The target is a DNA-binding domain-containing protein from Vibrio, and the sequence here may cover just one domain. The site is a largely helical surface, with a hydrophobic patch bordered by charged side chains.

Target sequence: MRLADLQQRFARALHYQASGERCDIVSDQFTADERMQIYRNNFVIGLSELLELSYPKTRLLLGEACFAQIARQHVLRVPLTQADVSSYGEGFETTLAQFPQVVEQVPCCREFVRFEWTIELCQLQ

The starting minibinder, 64 residues long: MKWSLDFLDSLFDLLYNSDDSPEEWADKLLSLLRSVSPNAKIERIDDNTYRVVFEGEEFIFRRR

Here is the predicted structure of the unmutated complex.
Amino acid sequence: MRLADLQQRFARALHYQASGERCDIVSDQFTADERMQIYRNNFVIGLSELLELSYPKTRLLLGEACFAQIARQHVLRVPLTQADVSSYGEGFETTLAQFPQVVEQVPCCREFVRFEWTIELCQLQ
Amino acid sequence: MKWSLDFLDSLFDLLYNSDDSPEEWADKLLSLLRSVSPNAKIERIDDNTYRVVFEGEEFIFRRR
């Protein structure tokens, strides 16, 4: 999936979230609670994929399973507050710090995450 | 941008796959950082620990 396609999906999900249950999603077989759970799952999946695109080398460093756990924690604790999702990866290092077992086993991983984000920001300018 | 991916690959190798001496490691790190940010600075804290100023941010890198 290309970054631009992922950004568009997030922008649309944000609009659906702002509209609440007034979105015209046709699902006659689902309750309102089930429809909301489907939206939340897609939102979490989409934001996790965005983090994967922002941090490809951190993902290589930590491994897929470890990265996915930290990314899920980031999505659950850090709300998307801007229509432009390109800055969503900011603060991922702080989320990583909540996993001391990883930080202790992978030297400089917090600094590497901060550095990768700094490079990402340079690319966006 | 392509230079950022090549740059990150080089940094990754230096941080995690290098067996250079401390002096060689520090020279390579500074050279690498200055290739994309000419004002980068490095300060040795000890044989394996270096403070780096890069793009207005401070980083602490450890060899190995």

At the outset, the binder's first helix and nearby loops meet target Lys57, Leu61 and Phe112, while its strands cover Arg114, Phe115 and Ile119. Every structure and effect on binding here is computed, not measured.

## Candidate 1: positions 58 and 62

Glu58→Tyr and Arg62→Val alter the binder's third strand, where Glu58 makes a backbone hydrogen bond to target Arg114 and Arg62 rests against target Cys108. The prediction is essentially unchanged, so the starting design remains the running best. Both contacts survive, suggesting that neither needs the original side chain.

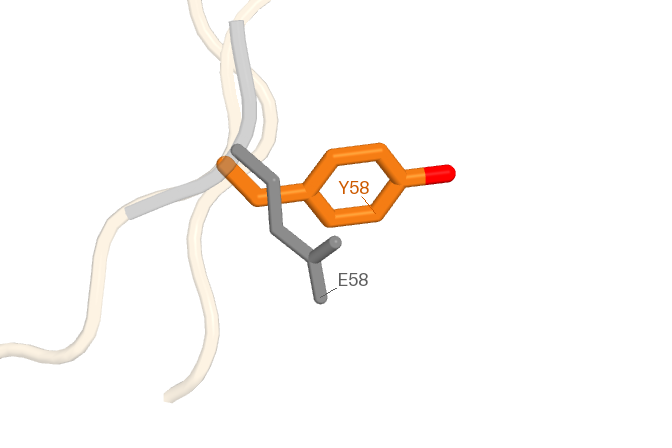
Glu58→Tyr, with the old side chain gray and the new one orange; target residues, blue in close-ups, are too distant to appear. Each close-up shows one of several predicted models, with close polar atoms joined by dashes; only those that persist from model to model count as bonds in the text.

## Candidate 2: positions 36 and 62

Val36→Met changes a second-helix residue with no steady target contact, and Arg62→Thr replaces the neighbour of target Cys108. The pair brings a predicted gain and is carried forward. Met36 reaches target Ile119, while Thr62 only grazes Cys108. The longer hydrophobic side chain may help, but neither edit is tested alone.

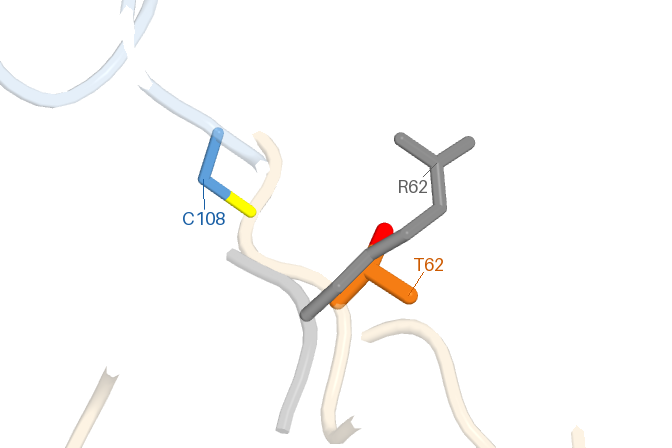
Arg62→Thr beside target Cys108.

## Candidate 3: position 53

Val53→Ile enlarges a second-strand residue that has no regular target partner. Predicted binding stays level, and the edit is dropped. Ile53 finds no partner either, although a backbone hydrogen bond appears between binder Ile60 and target Glu111.

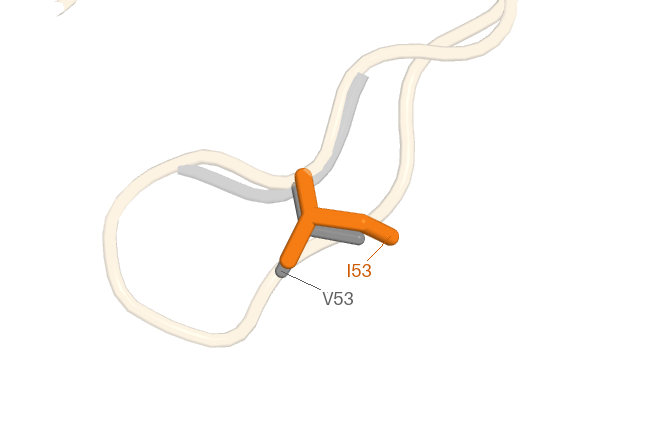
Val53→Ile, with no target residue close enough to draw.

## Candidate 4: position 5

Leu5→His replaces a loop residue lying against target Pro56. With no clear predicted change, the running best stands. His5 brushes target Lys57, and binder Ile60 again bonds to target Glu111. The Pro56 contact seems dispensable in this pose.

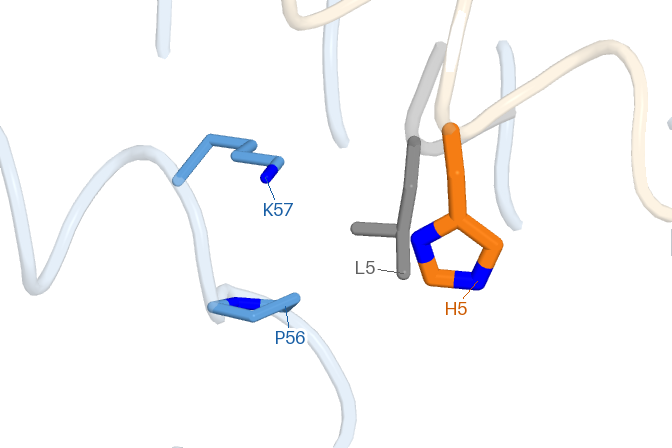
Leu5→His near target Pro56 and Lys57.

## Candidate 5: position 58

Glu58→Trp puts a bulky ring on the strand residue that hydrogen-bonds to target Arg114. The outcome is a predicted tie, so Glu58 stays. The bond persists, as expected for a backbone interaction, and new contacts elsewhere, including binder Leu8 with target Phe115, bring no evident advantage.

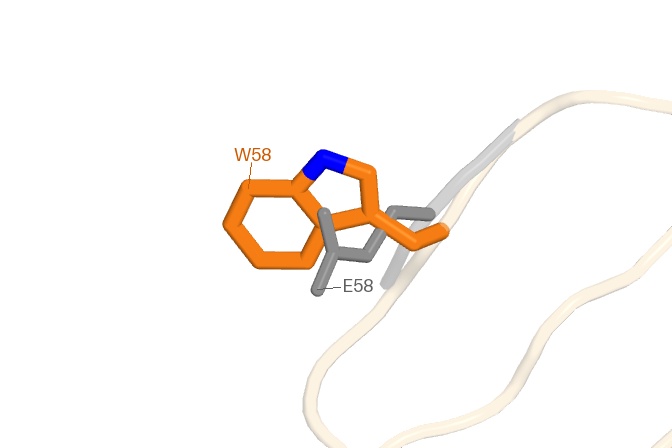
Glu58→Trp, with no target residue in drawing range.

## Candidate 6: position 59

Phe59→Ser removes a third-strand ring nestled against target Arg114, Phe115 and Thr118. A large predicted loss follows, and the edit is discarded. The binder can no longer be placed reliably, probably because a small polar side chain cannot cover that surface.

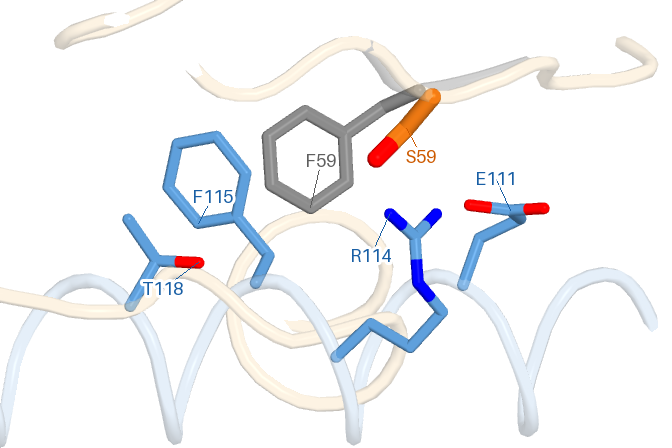
Phe59→Ser, laid onto the earlier pose, with target Glu111, Arg114, Phe115 and Thr118.

## Candidate 7: positions 55 and 59

Glu55→Arg reverses a loop charge beside target Cys122, while Phe59→Gly deletes the side chain touching target Arg114, Phe115 and Thr118. The predicted loss is large, and neither edit is kept. No dependable pose emerges. Given the serine result, losing the ring could be enough, though Arg55's share is unknown.

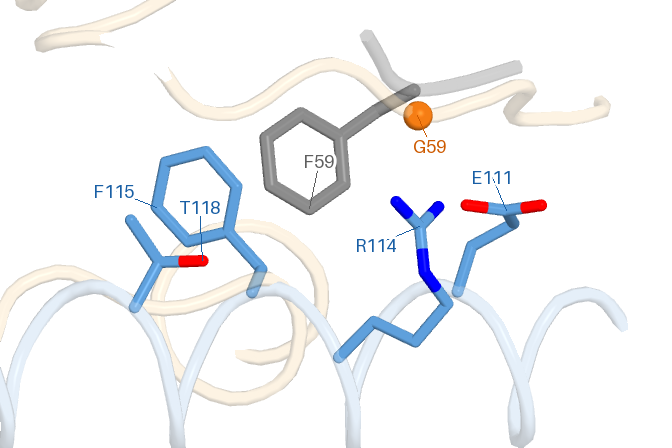
Phe59→Gly, laid onto the earlier pose, with target Glu111, Arg114, Phe115 and Thr118.

## Candidate 8: position 36

Met36→Ile shortens the second-helix side chain that reaches target Ile119. The prediction hardly moves, and methionine stays. Ile36 only skims Ile119, so close packing here appears unnecessary at this stage.

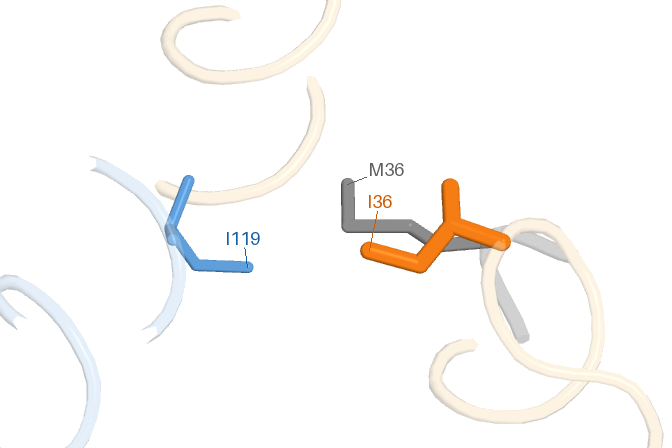
Met36→Ile next to target Ile119.

## Candidate 9: position 8

Leu8→Ile reshapes a loop residue touching target Lys57, Glu116 and Ile119. It is predicted to be neutral and is not adopted. Ile8 keeps Lys57 but trades the others for Phe112 and Phe115, while binder Trp3 picks up Ile119. This looks like an even exchange of packing.

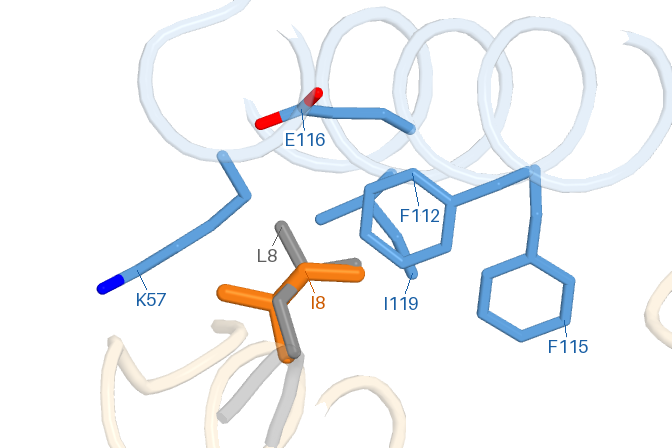
Leu8→Ile among target Lys57, Phe112, Phe115, Glu116 and Ile119.

## Candidate 10: position 16

Tyr16→Phe takes the hydroxyl off a loop residue that contacts target Leu61 and hydrogen-bonds to the backbone of target Pro107. The result is a predicted gain and a new running best.

Phe16 has no steady contact, but the pose shifts. Binder Leu11 gains target Leu61, binder Met36 gains target Lys57 and Phe112, and binder Phe7 leaves target Phe115 and Ile119. Giving up the hydrogen bond may free the binder to seat its helices more favorably.

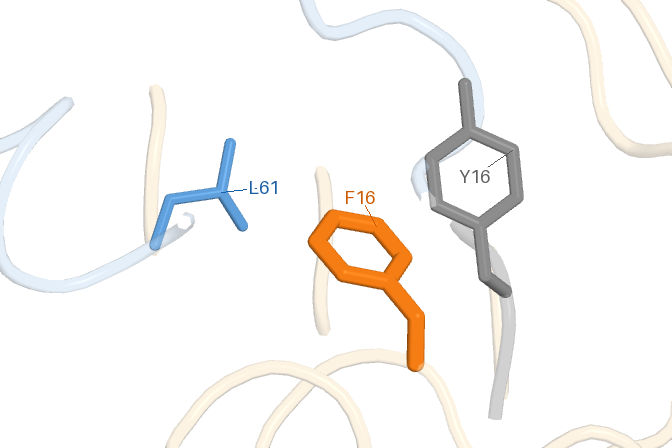
Tyr16→Phe near target Leu61, with the old binder laid onto the new pose.

## Candidate 11: position 59

Phe59→Leu puts a smaller aliphatic side chain where the ring meets target Arg114, Phe115 and Thr118. It produces a large predicted loss, so phenylalanine stays. Leu59 touches target Glu111 and Phe115 in a shifted pose, and binder Leu11 and Met36 lose their recently gained contacts. Hydrophobicity alone seems insufficient: the ring's size and flat shape probably matter, which also fits serine and glycine.

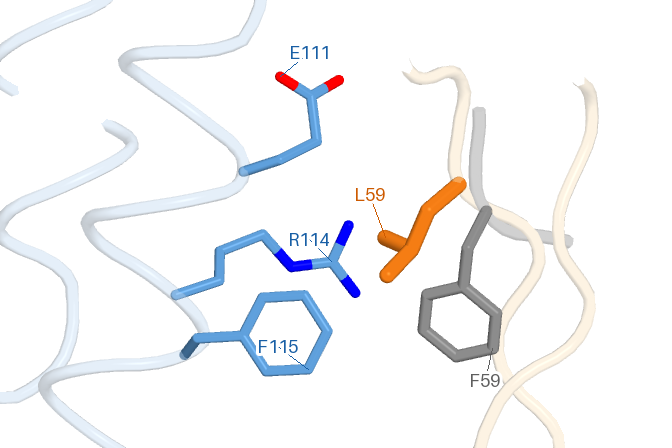
Phe59→Leu with target Glu111, Arg114 and Phe115, the old binder laid onto the new pose.

## Candidate 12: positions 10 and 58

Ser10→His changes a loop residue without a lasting target contact, and Glu58→Tyr revisits the backbone partner of target Arg114. Neither gain nor loss is predicted, and both edits are left behind. His10 remains unengaged and Tyr58 keeps the bond, again suggesting that position 58 contributes through its backbone.

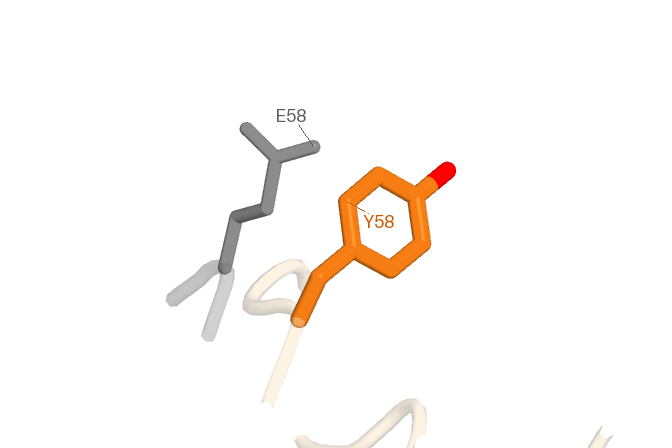
Glu58→Tyr, with no target residue near enough to show.

## Candidate 13: position 4

Ser4→Asn alters an N-terminal loop residue that now has no steady target contact. The predicted gain is large, making this the running best. Asn4 has no steady contact either, while binder Phe61 gains one with target Phe115. An indirect effect on loop shape is possible, but the contacts do not explain so large a change.

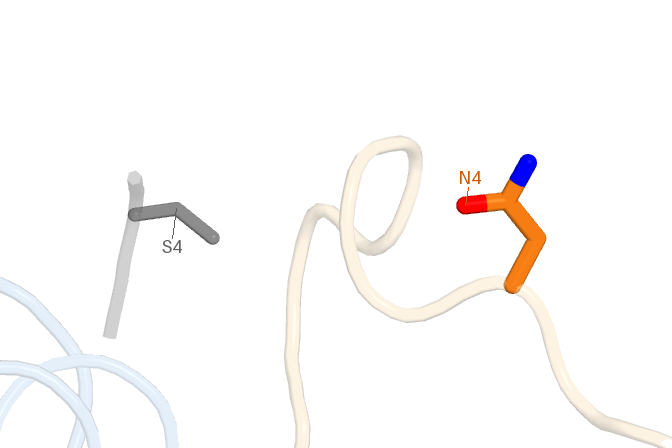
Ser4→Asn, with the old binder laid onto the new pose and no target residue in range.

## Candidate 14: position 12

Phe12→Leu removes a first-helix ring that sits against target Leu61 and Val106. A large predicted loss leaves the running best in place. Leu12 instead meets target Leu3, and binder Phe16 meets target Leu6, while binder Leu32 and Val52 lose target Phe112 and Phe115, respectively. The ring probably helps hold the binder in position on its patch.

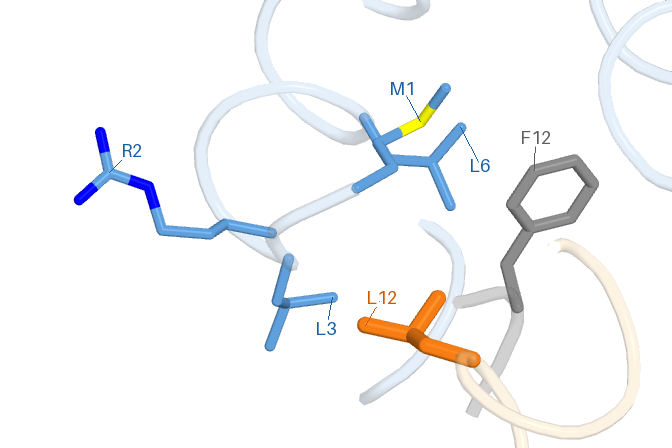
Phe12→Leu with target Met1, Arg2, Leu3 and Leu6, the old binder laid onto the new pose.

## Candidate 15: position 5

Leu5→Ser replaces a loop leucine that no longer touches the target consistently. This causes a large predicted loss and is not kept. Ser5 has no steady contact either, yet the pose moves: binder Leu11 loses target Leu60 and Leu61, and binder Phe12 loses target Val106. Since histidine is tolerated in candidate 4, bulk may help organize this loop, although that comparison involves an earlier sequence and pose.

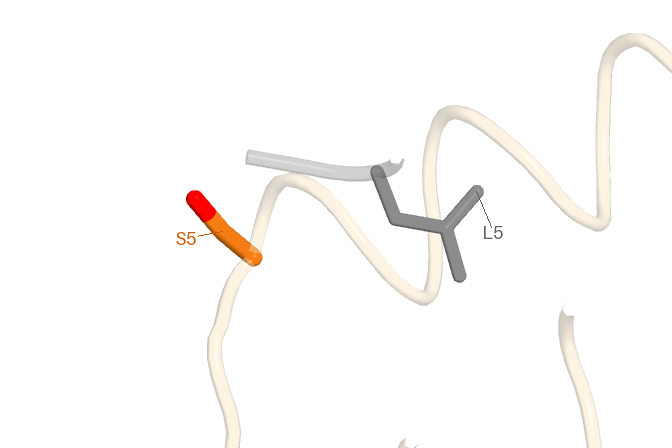
Leu5→Ser, with the old binder laid onto the new pose and no target residue close enough to draw.

## Candidate 16: positions 9 and 55

Asp9→Leu and Glu55→Tyr replace two acidic loop residues, the first grazing target Leu60 and the second lying against target Thr118 and Cys122. Together they give a large predicted loss and are dropped. There is no reliable pose to explain it. Both candidates that edit Glu55 fare badly, but each carries another edit, so its role stays unresolved.

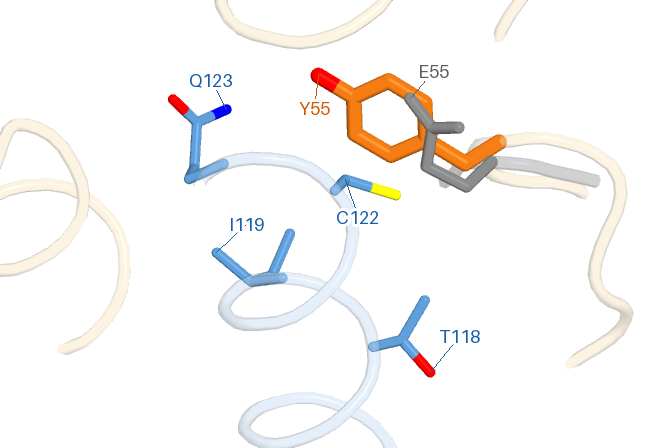
Glu55→Tyr with target Thr118, Ile119, Cys122 and Gln123.

## What this target wants

The overall best is candidate 13, which carries Ser4→Asn, Tyr16→Phe, Val36→Met and Arg62→Thr. It shows a large predicted gain over the start and a confidently modelled interface.

Its sequence: MKWNLDFLDSLFDLLFNSDDSPEEWADKLLSLLRSMSPNAKIERIDDNTYRVVFEGEEFIFTRR

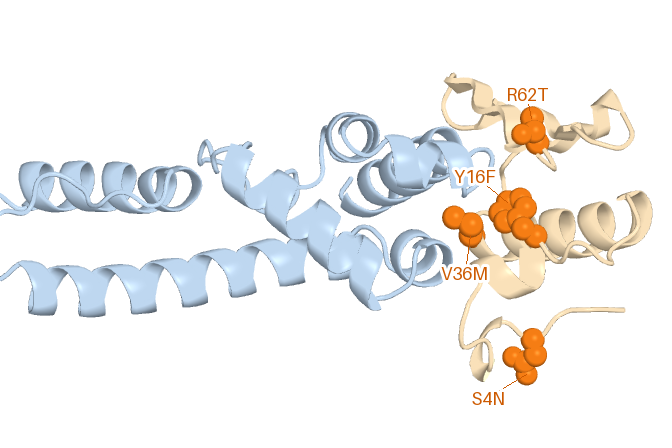
The final complex, with the target pale blue, the binder pale orange and side chains that differ from the start as orange spheres.

The predictions favor broad hydrophobic coverage of target Phe112, Phe115 and Ile119, shared mainly among binder Leu32, Leu33, Met36, Val52, Phe54, Phe59 and Phe61. Alongside, binder Leu11, Phe12 and Phe16 cover target Leu60, Leu61, Val106 and Pro107. At the polar edge, binder Glu57 forms a salt bridge with target Arg114, and the backbones of binder residues 58 and 60 bond to Arg114 and Glu111, respectively. Many of these positions are never edited, so their importance rests on modelled contacts alone.

Among the edited binder positions, the predictions favor phenylalanine at 12 and 59, phenylalanine over tyrosine at 16, and asparagine over serine at 4. Met36 and Thr62 are favored as a pair, while position 58 tolerates large aromatics. They argue against shrinking Phe12 or Phe59 even to leucine, putting serine at 5, or combining Leu9 with Tyr55. The N-terminal loop deserves care, because residues without steady target contacts can still change predicted binding greatly.